# Editing a minibinder against Hfq

The target is the RNA chaperone Hfq from Saccharibacillus.

Target sequence: MSNGTSGEPKSSFNQDDQLRQLLESGKECTVITTNGVRVQGKIEAFDRFVIVVRMSAGKQSLIYKHAVSTVVAEKVK

Starting minibinder: SPAWAALRAVRKELRRLGIIHAIVERDEDGNYRITFYGANGKSITVTIKASKVSPRAILKAVIKEHKLLPN

Folding the sequences together gives this model.
């Protein structure tokens, strides 16, 4: 079903479906914060409040969902 | 990981301090090295022993370092 505007959602974006797809696929992605910080890696986990991105062995970023602007899937650099 | 649970537990307090995300690493001794990033473009780094990581320990360390980063 294409994006309809009926149903009047209070929030602007359904991130959880996108995050679930990225988690399941293992695709590399970039999470962009509201102040423009770019965090690149693979989604390792998420819940209602946070996203965990694996950036490298032993290095992980926790991003608070209230500070996420955009999540973009991208190819490995 | 116990660091993620602690960071989730104090998310509102960290939000009030302007923190929007954190990078968590393990150093050579197995300690957590956590770098917090704020909306003002500044960051702070704290090291917390894995046995002592807790919501209170994180907040205490961040508040100490935040006083060194003027608004």
């Amino acid at each position: 079903m294409s994006n309809g505007t009926s149903g009047e959602p209070k929030s602007s974006f359904n991130q959880d479906d996108q995050l679930r797809q990225l988690l399941e696929s293992g695709k590399e992605c970039t999470v962009i914060t509201t102040n423009g910080v770019r965090v690149q890696g693979k989604i390792e986990a998420f819940d209602r409040f946070v996203i965990v991105v694996r950036m490298s062995a032993g290095k992980q970023s926790l991003i608070y969902k209230h500070a996420v602007s955009t999540v973009v899937a991208e190819k490995v650099k | 990981s116990p660091a993620w649970a602690a960071l989730r537990a104090v998310r509102k307090e960290l939000r009030r301090l302007g923190i929007i995300h954190a990078i968590v690493e393990r150093d050579e001794d197995g300690n957590y090295r956590i770098t917090f990033y704020g909306a003002n473009g500044k960051s702070i780094t704290v090291t917390i022993k894995a046995s002592k990581v807790s919501p209170r320990a994180i907040l205490k360390a961040v508040i100490k370092e935040h006083k060194l980063l003027p608004n």

All structures and binding effects described here come from computation, not from measurement.

1. How is binding expected to change when the starting binder takes the edit I19N? It is likely to be severely impaired. I19 lies in a binder loop and only grazes the target's Y64 and H66, yet with asparagine there, the binder has no reliably predicted placement on Hfq. Such light contacts don't explain the loss; perhaps the isoleucine supports the binder's own fold. The starting sequence remains the working design.

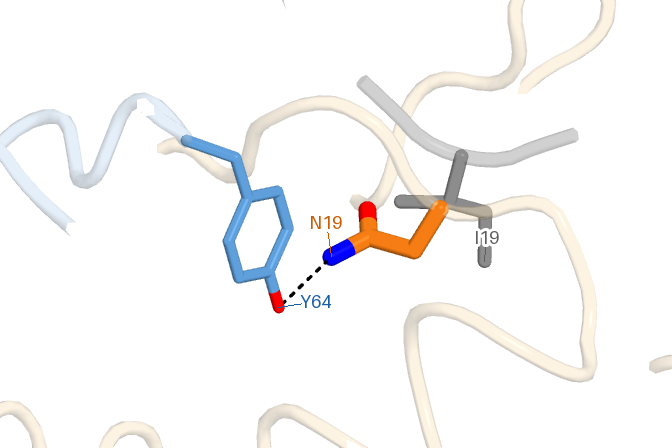
The I19N edit near Hfq's Y64, with the old side chain in gray, the new one in orange and the target residue in blue. Only one of the repeated predictions is pictured each time, with dashes for its possible hydrogen bonds; the discussion ignores those that don't recur across predictions.

2. Is R26K deleterious to binding? No, it is predicted to be neutral. On the binder's first strand, R26 hardly meets the target's G58, while lysine forms a backbone-to-backbone hydrogen bond with it. The edit preserves a long, positive side chain, and the added bond appears to count for little. The working design keeps R26.

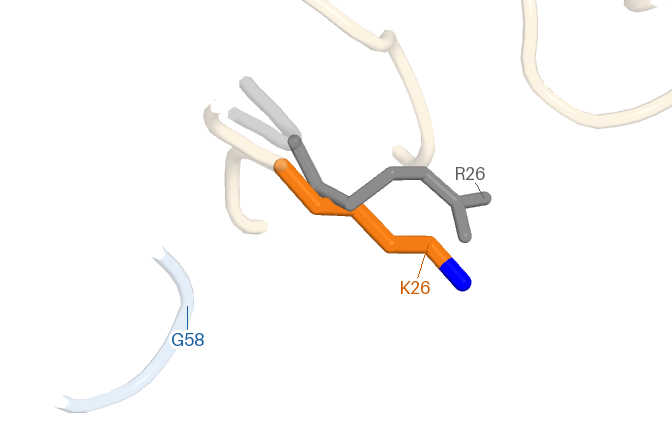
The R26K edit beside Hfq's G58.

3. Is the R11P design a poorer binder than the working design? Yes, it is modelled as poorer. R11, in the binder's first helix, rests against the target's F49 and Y64. Proline retains only Y64, which the binder's L14 now touches as well. Proline is short and cannot donate a helical backbone hydrogen bond, so lost reach and a strained helix may both contribute. The edit is dropped.

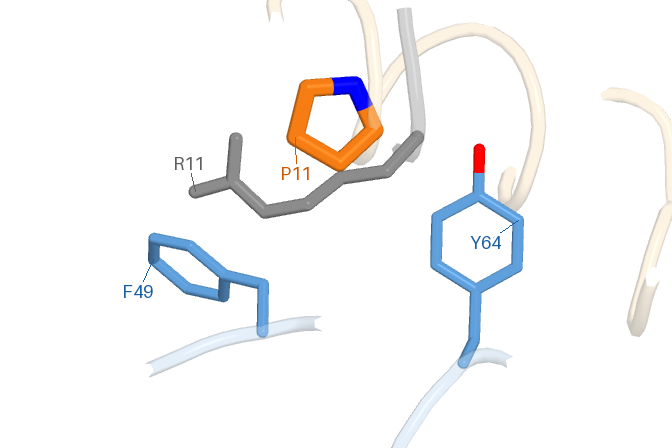
The R11P edit with Hfq's F49 and Y64.

4. Would W4Y count as an affinity-maturing edit? No, predicted affinity stays flat. W4, early in the binder's first helix, lies against the target's V52 and L62. Tyrosine keeps V52 and exchanges L62 for the target's Q60, which it both touches and hydrogen-bonds to. The polar gain may simply offset the hydrophobic loss, and the edit is not kept.

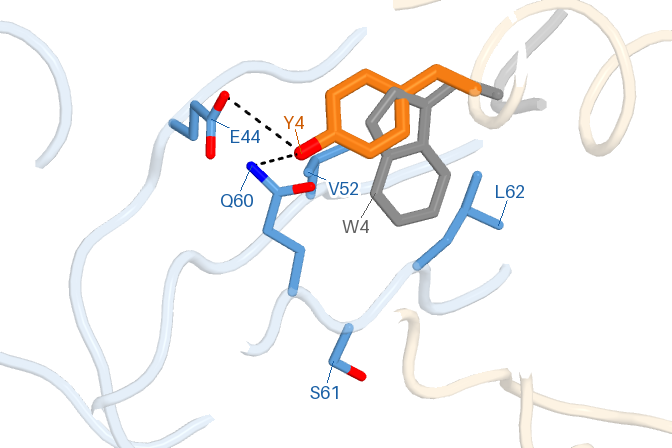
The W4Y edit among Hfq's E44, V52, Q60, S61 and L62.

5. Should we expect R11L to boost binding? Yes, a large boost is likely. Where the binder's arginine leans on the target's F49 and Y64, leucine nestles against V50, L62 and Y64 and adds a backbone hydrogen bond to Y64. A branched, nonpolar side chain plausibly suits this hydrophobic patch better than a long, charged one, and unlike proline it sits comfortably in a helix. R11L enters the working design.

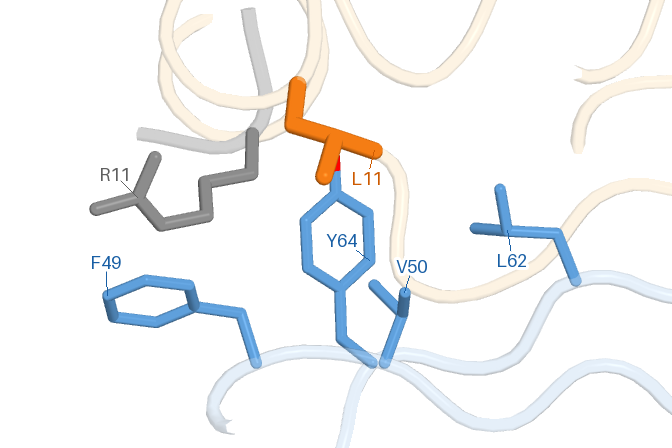
The R11L edit with Hfq's F49, V50, L62 and Y64.

6. How should I23V compare with the new working design? Binding is likely to be comparable. I23, on the binder's first strand, touches the target's K59, and valine does the same. Both are beta-branched residues well suited to strands, so isoleucine's extra carbon seems dispensable. The working design keeps I23.

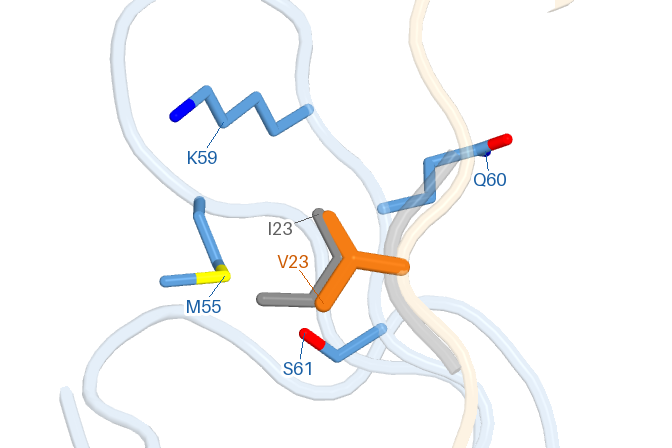
The I23V edit near Hfq's M55, K59, Q60 and S61.

7. Does I19W harm binding? Yes, it is predicted to be highly deleterious. The binder's loop residue I19 only brushes the target's Y64, but tryptophan leaves no dependable model of the complex. Since a small polar residue and a bulky aromatic one both fare badly, isoleucine's particular size and shape may matter to the loop, though the target contacts cannot confirm that. I19 stays.

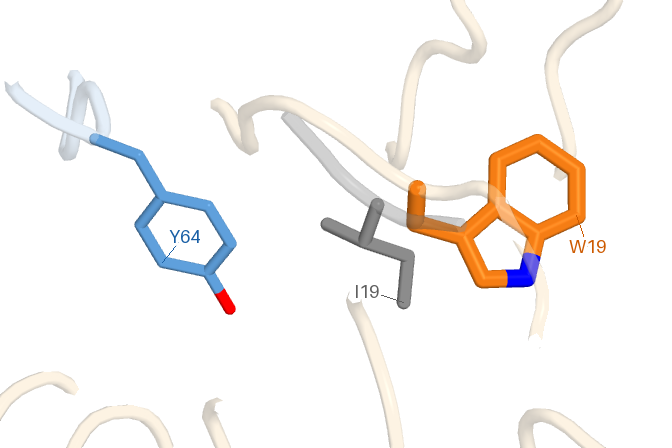
The I19W edit beside Hfq's Y64.

8. Does H21Q make a poorer binder than the working design? No, the two are computed to be equivalent. H21, on the binder's first strand, sits against the target's I63. Glutamine preserves that contact and adds a hydrogen bond to the target's S61. Polar groups must give up bonds to water to pair with each other, which may explain the lack of a net gain. The edit is set aside.

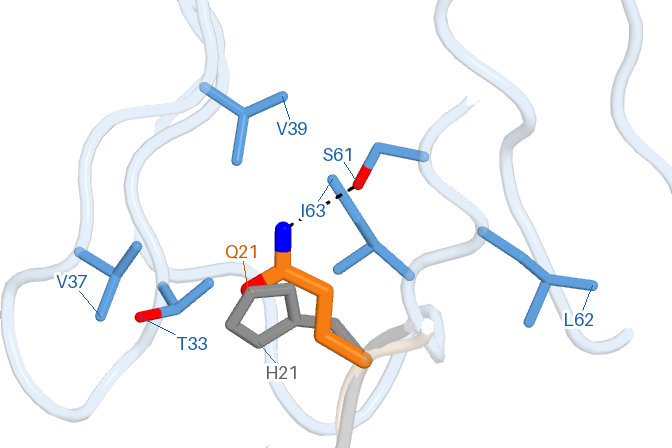
The H21Q edit among Hfq's T33, V37, V39, S61, L62 and I63.

9. Would R8N mature affinity? No, it sharply erodes predicted affinity. R8 reaches from the binder's first helix to form a salt bridge with the target's D47. With asparagine, the binder cannot be placed on Hfq with any confidence. This side chain has neither arginine's length nor its charge, which suggests that the salt bridge is an important anchor. R8 stays.

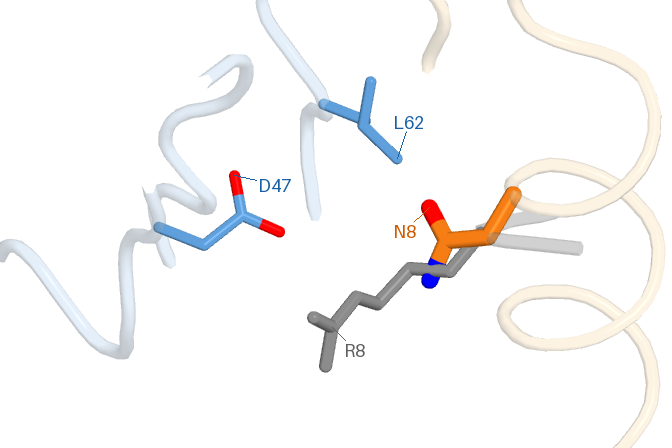
The R8N edit with Hfq's D47 and L62.

10. Is a boost in binding likely from E25D? No, expect no real change. E25, on the binder's first strand, lies alongside the target's K59. The shorter aspartate keeps that contact and forms a salt bridge with the lysine. Both residues already offer a negative charge, so the more direct pairing may add little. The working design retains E25.

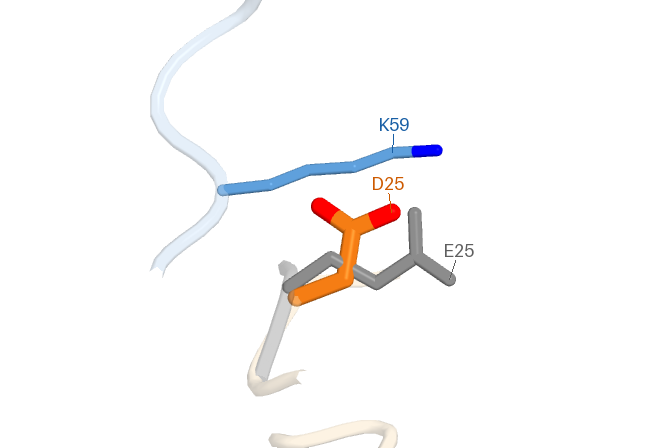
The E25D edit beside Hfq's K59.

11. What is the expected effect of W4I? Binding is likely to improve on the working design. In the binder's first helix, tryptophan contacts the target's V52 and L62, whereas isoleucine contacts V52 and Q60. Elsewhere, the binder's S1 gains a hydrogen bond to Q60, and its E25 gains a salt bridge with the target's K59. Tyrosine also reaches V52 and Q60 without benefit, so the advantage may come from a more compact side chain letting the start of the helix settle against Hfq. W4I joins R11L in the working design.

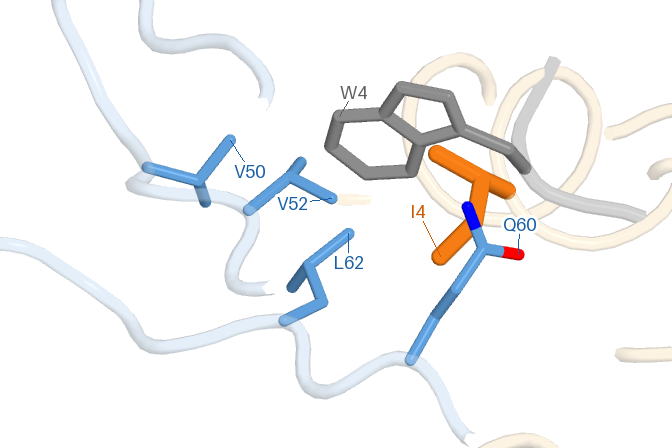
The W4I edit with Hfq's V50, V52, Q60 and L62.

12. Is A5R detrimental to binding? No, its modelled effect is neutral. Position 5 is in the binder's first helix, where neither alanine nor arginine makes lasting contact with Hfq. The binder's L11 picks up a contact with the target's F49, to no evident advantage. The new charge is probably tolerated because it lies outside the interface. The edit is not carried forward.

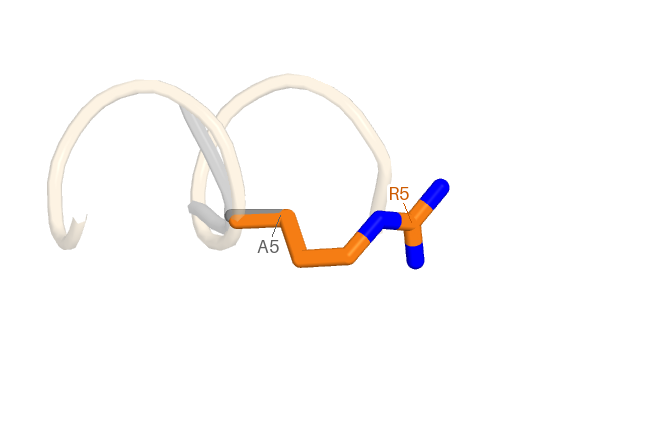
The A5R edit, with no Hfq residue close enough to be drawn.

13. Does I23V give a poorer binder now that W4I is in place? No, it is again predicted to be equivalent. The binder's I23 rests on the target's K59, while valine only skims K59, Q60 and S61. Along the same binder strand, A22 loses its backbone hydrogen bond to S61 and E25 loses its salt bridge with K59. Neither link seems essential, so that bridge is unlikely to explain the benefit of W4I alone. I23 stays.

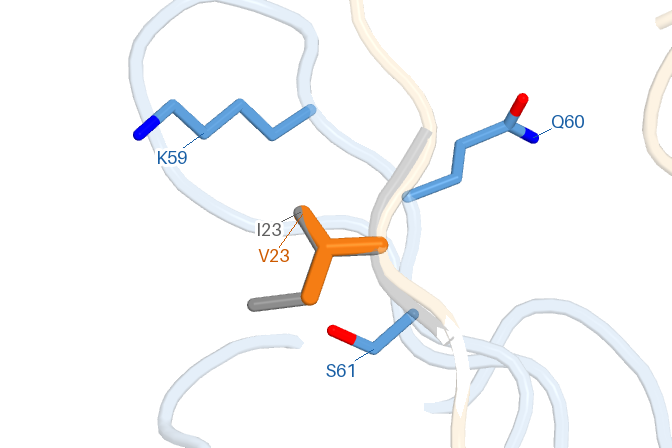
The I23V edit with Hfq's K59, Q60 and S61.

14. Does I20L qualify as an affinity-maturing edit? No, computed affinity holds level. I20, on the binder's first strand, touches the target's A67 and shares a backbone-to-backbone hydrogen bond with Y64. Leucine keeps both and also meets the target's N35. The binder's H21 gains contacts with Hfq's T33 and V37, and the binder's G38 gains a backbone hydrogen bond to N35. The preserved backbone pairing may matter more than these additions. The working design keeps I20.

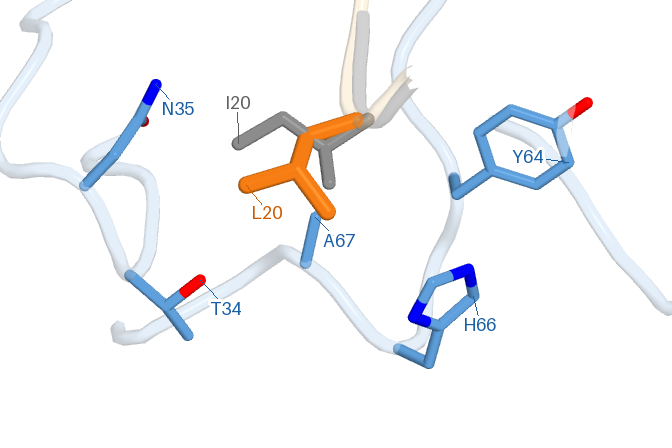
The I20L edit among Hfq's T34, N35, Y64, H66 and A67.

15. Should we expect stronger binding from L11M? No, expect a steep decline. From the binder's first helix, L11 fits against the target's V50, L62 and Y64. Methionine instead touches F49 and Y64, much as the original arginine does, and binder positions 11 and 15 both lose their backbone hydrogen bonds to Y64. Being hydrophobic is apparently not enough; leucine's branched shape may be what fits between V50 and L62. L11 stays.

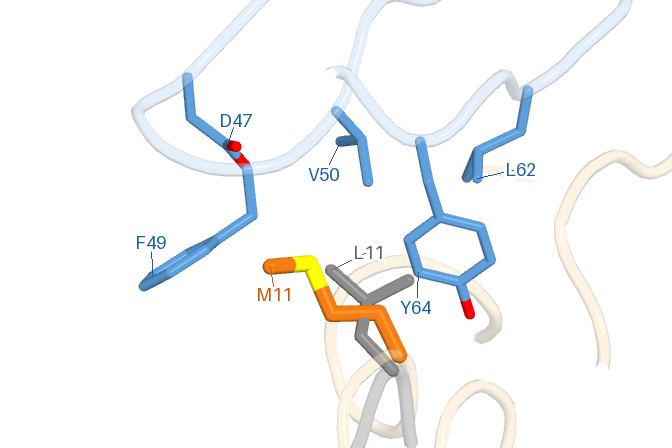
The L11M edit with Hfq's D47, F49, V50, L62 and Y64.

16. How is G41N expected to fare against the working design? It is likely to bind comparably. G41, on the binder's third strand, scarcely reaches the target's N35, whereas asparagine hydrogen-bonds to it. Amides are natural partners, but water can satisfy them too, which may be why the bond brings no clear benefit. The edit is left out.

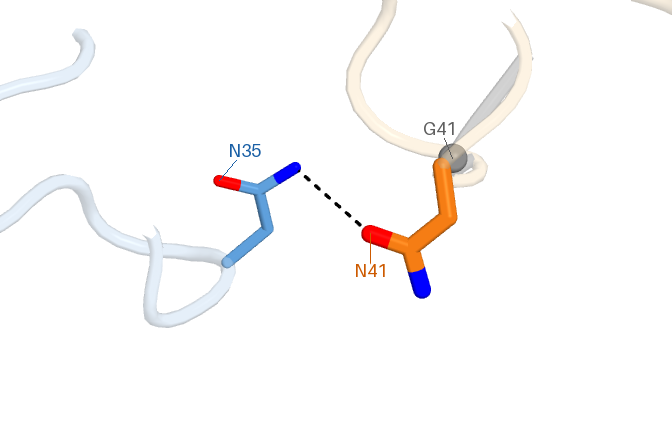
The G41N edit beside Hfq's N35.

17. Is L7H deleterious to binding? Yes, it is predicted to weaken it. L7, in the binder's first helix, presses against the target's L62. Histidine keeps that contact and also touches and hydrogen-bonds to the target's Y64. However, the binder's L11 loses contact with L62, and both L11 and the binder's R15 lose their backbone hydrogen bonds to Y64. The polar ring seems to win its own bond at the expense of its neighbors. The working design keeps L7.

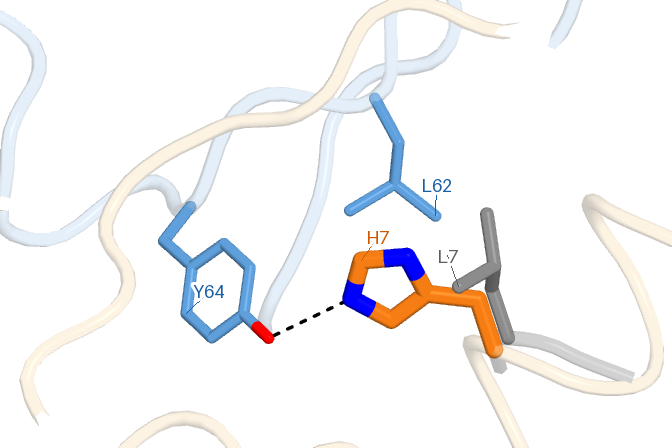
The L7H edit with Hfq's L62 and Y64.

The best design overall carries W4I and R11L. It is predicted to bind far better than the starting minibinder, and its interface is modelled with confidence.

Final sequence: SPAIAALRAVLKELRRLGIIHAIVERDEDGNYRITFYGANGKSITVTIKASKVSPRAILKAVIKEHKLLPN

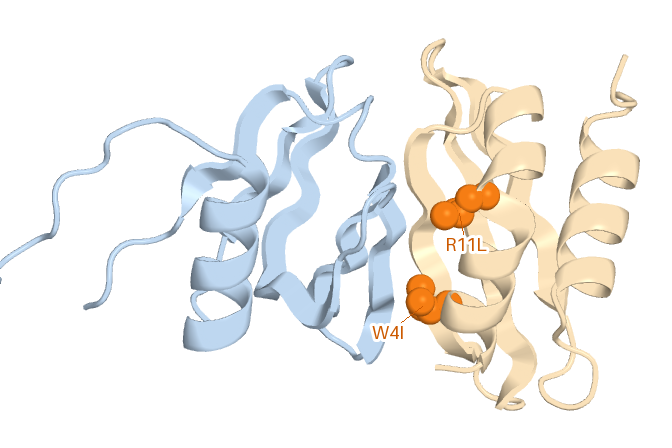
The whole final complex, with Hfq in pale blue, the binder in pale orange and the side chains changed by W4I and R11L as orange spheres.

So what does Hfq want from a binder? The predictions favor a helix that lays branched, nonpolar side chains on the target's V50, V52, L62 and Y64. Leucine at binder position 11 brings the largest gain, outperforming arginine, proline and methionine. At position 4, compact isoleucine is favored over the aromatic residues tried, and at position 7, leucine is favored over histidine. On the same helix, the predictions favor a long, positive R8 to pair with the target's D47. The binder's R15 also engages Hfq's Y64 and H66, although no edit tests it.

Beside the helix, the binder's first strand pairs with Hfq through its backbone, with binder residues I20, A22 and V24 bonding to the target's Y64, L62 and Q60, respectively. Conservative edits at binder positions 20, 21, 23, 25 and 26 leave predicted binding about the same, as might be expected if the backbone does much of the work. The adjoining loop is less forgiving and favors isoleucine at position 19, despite its slight contact with the target.

The predictions argue against proline at binder position 11, asparagine in place of R8, asparagine or tryptophan at position 19, and edits that pull position 11 away from the target's L62. They also give little reward for extra polar links to the target's N35, G58, K59 or S61. What they favor most is a well-shaped hydrophobic fit around Hfq's V50, L62 and Y64, with the salt bridge to D47 and the strand pairing left intact.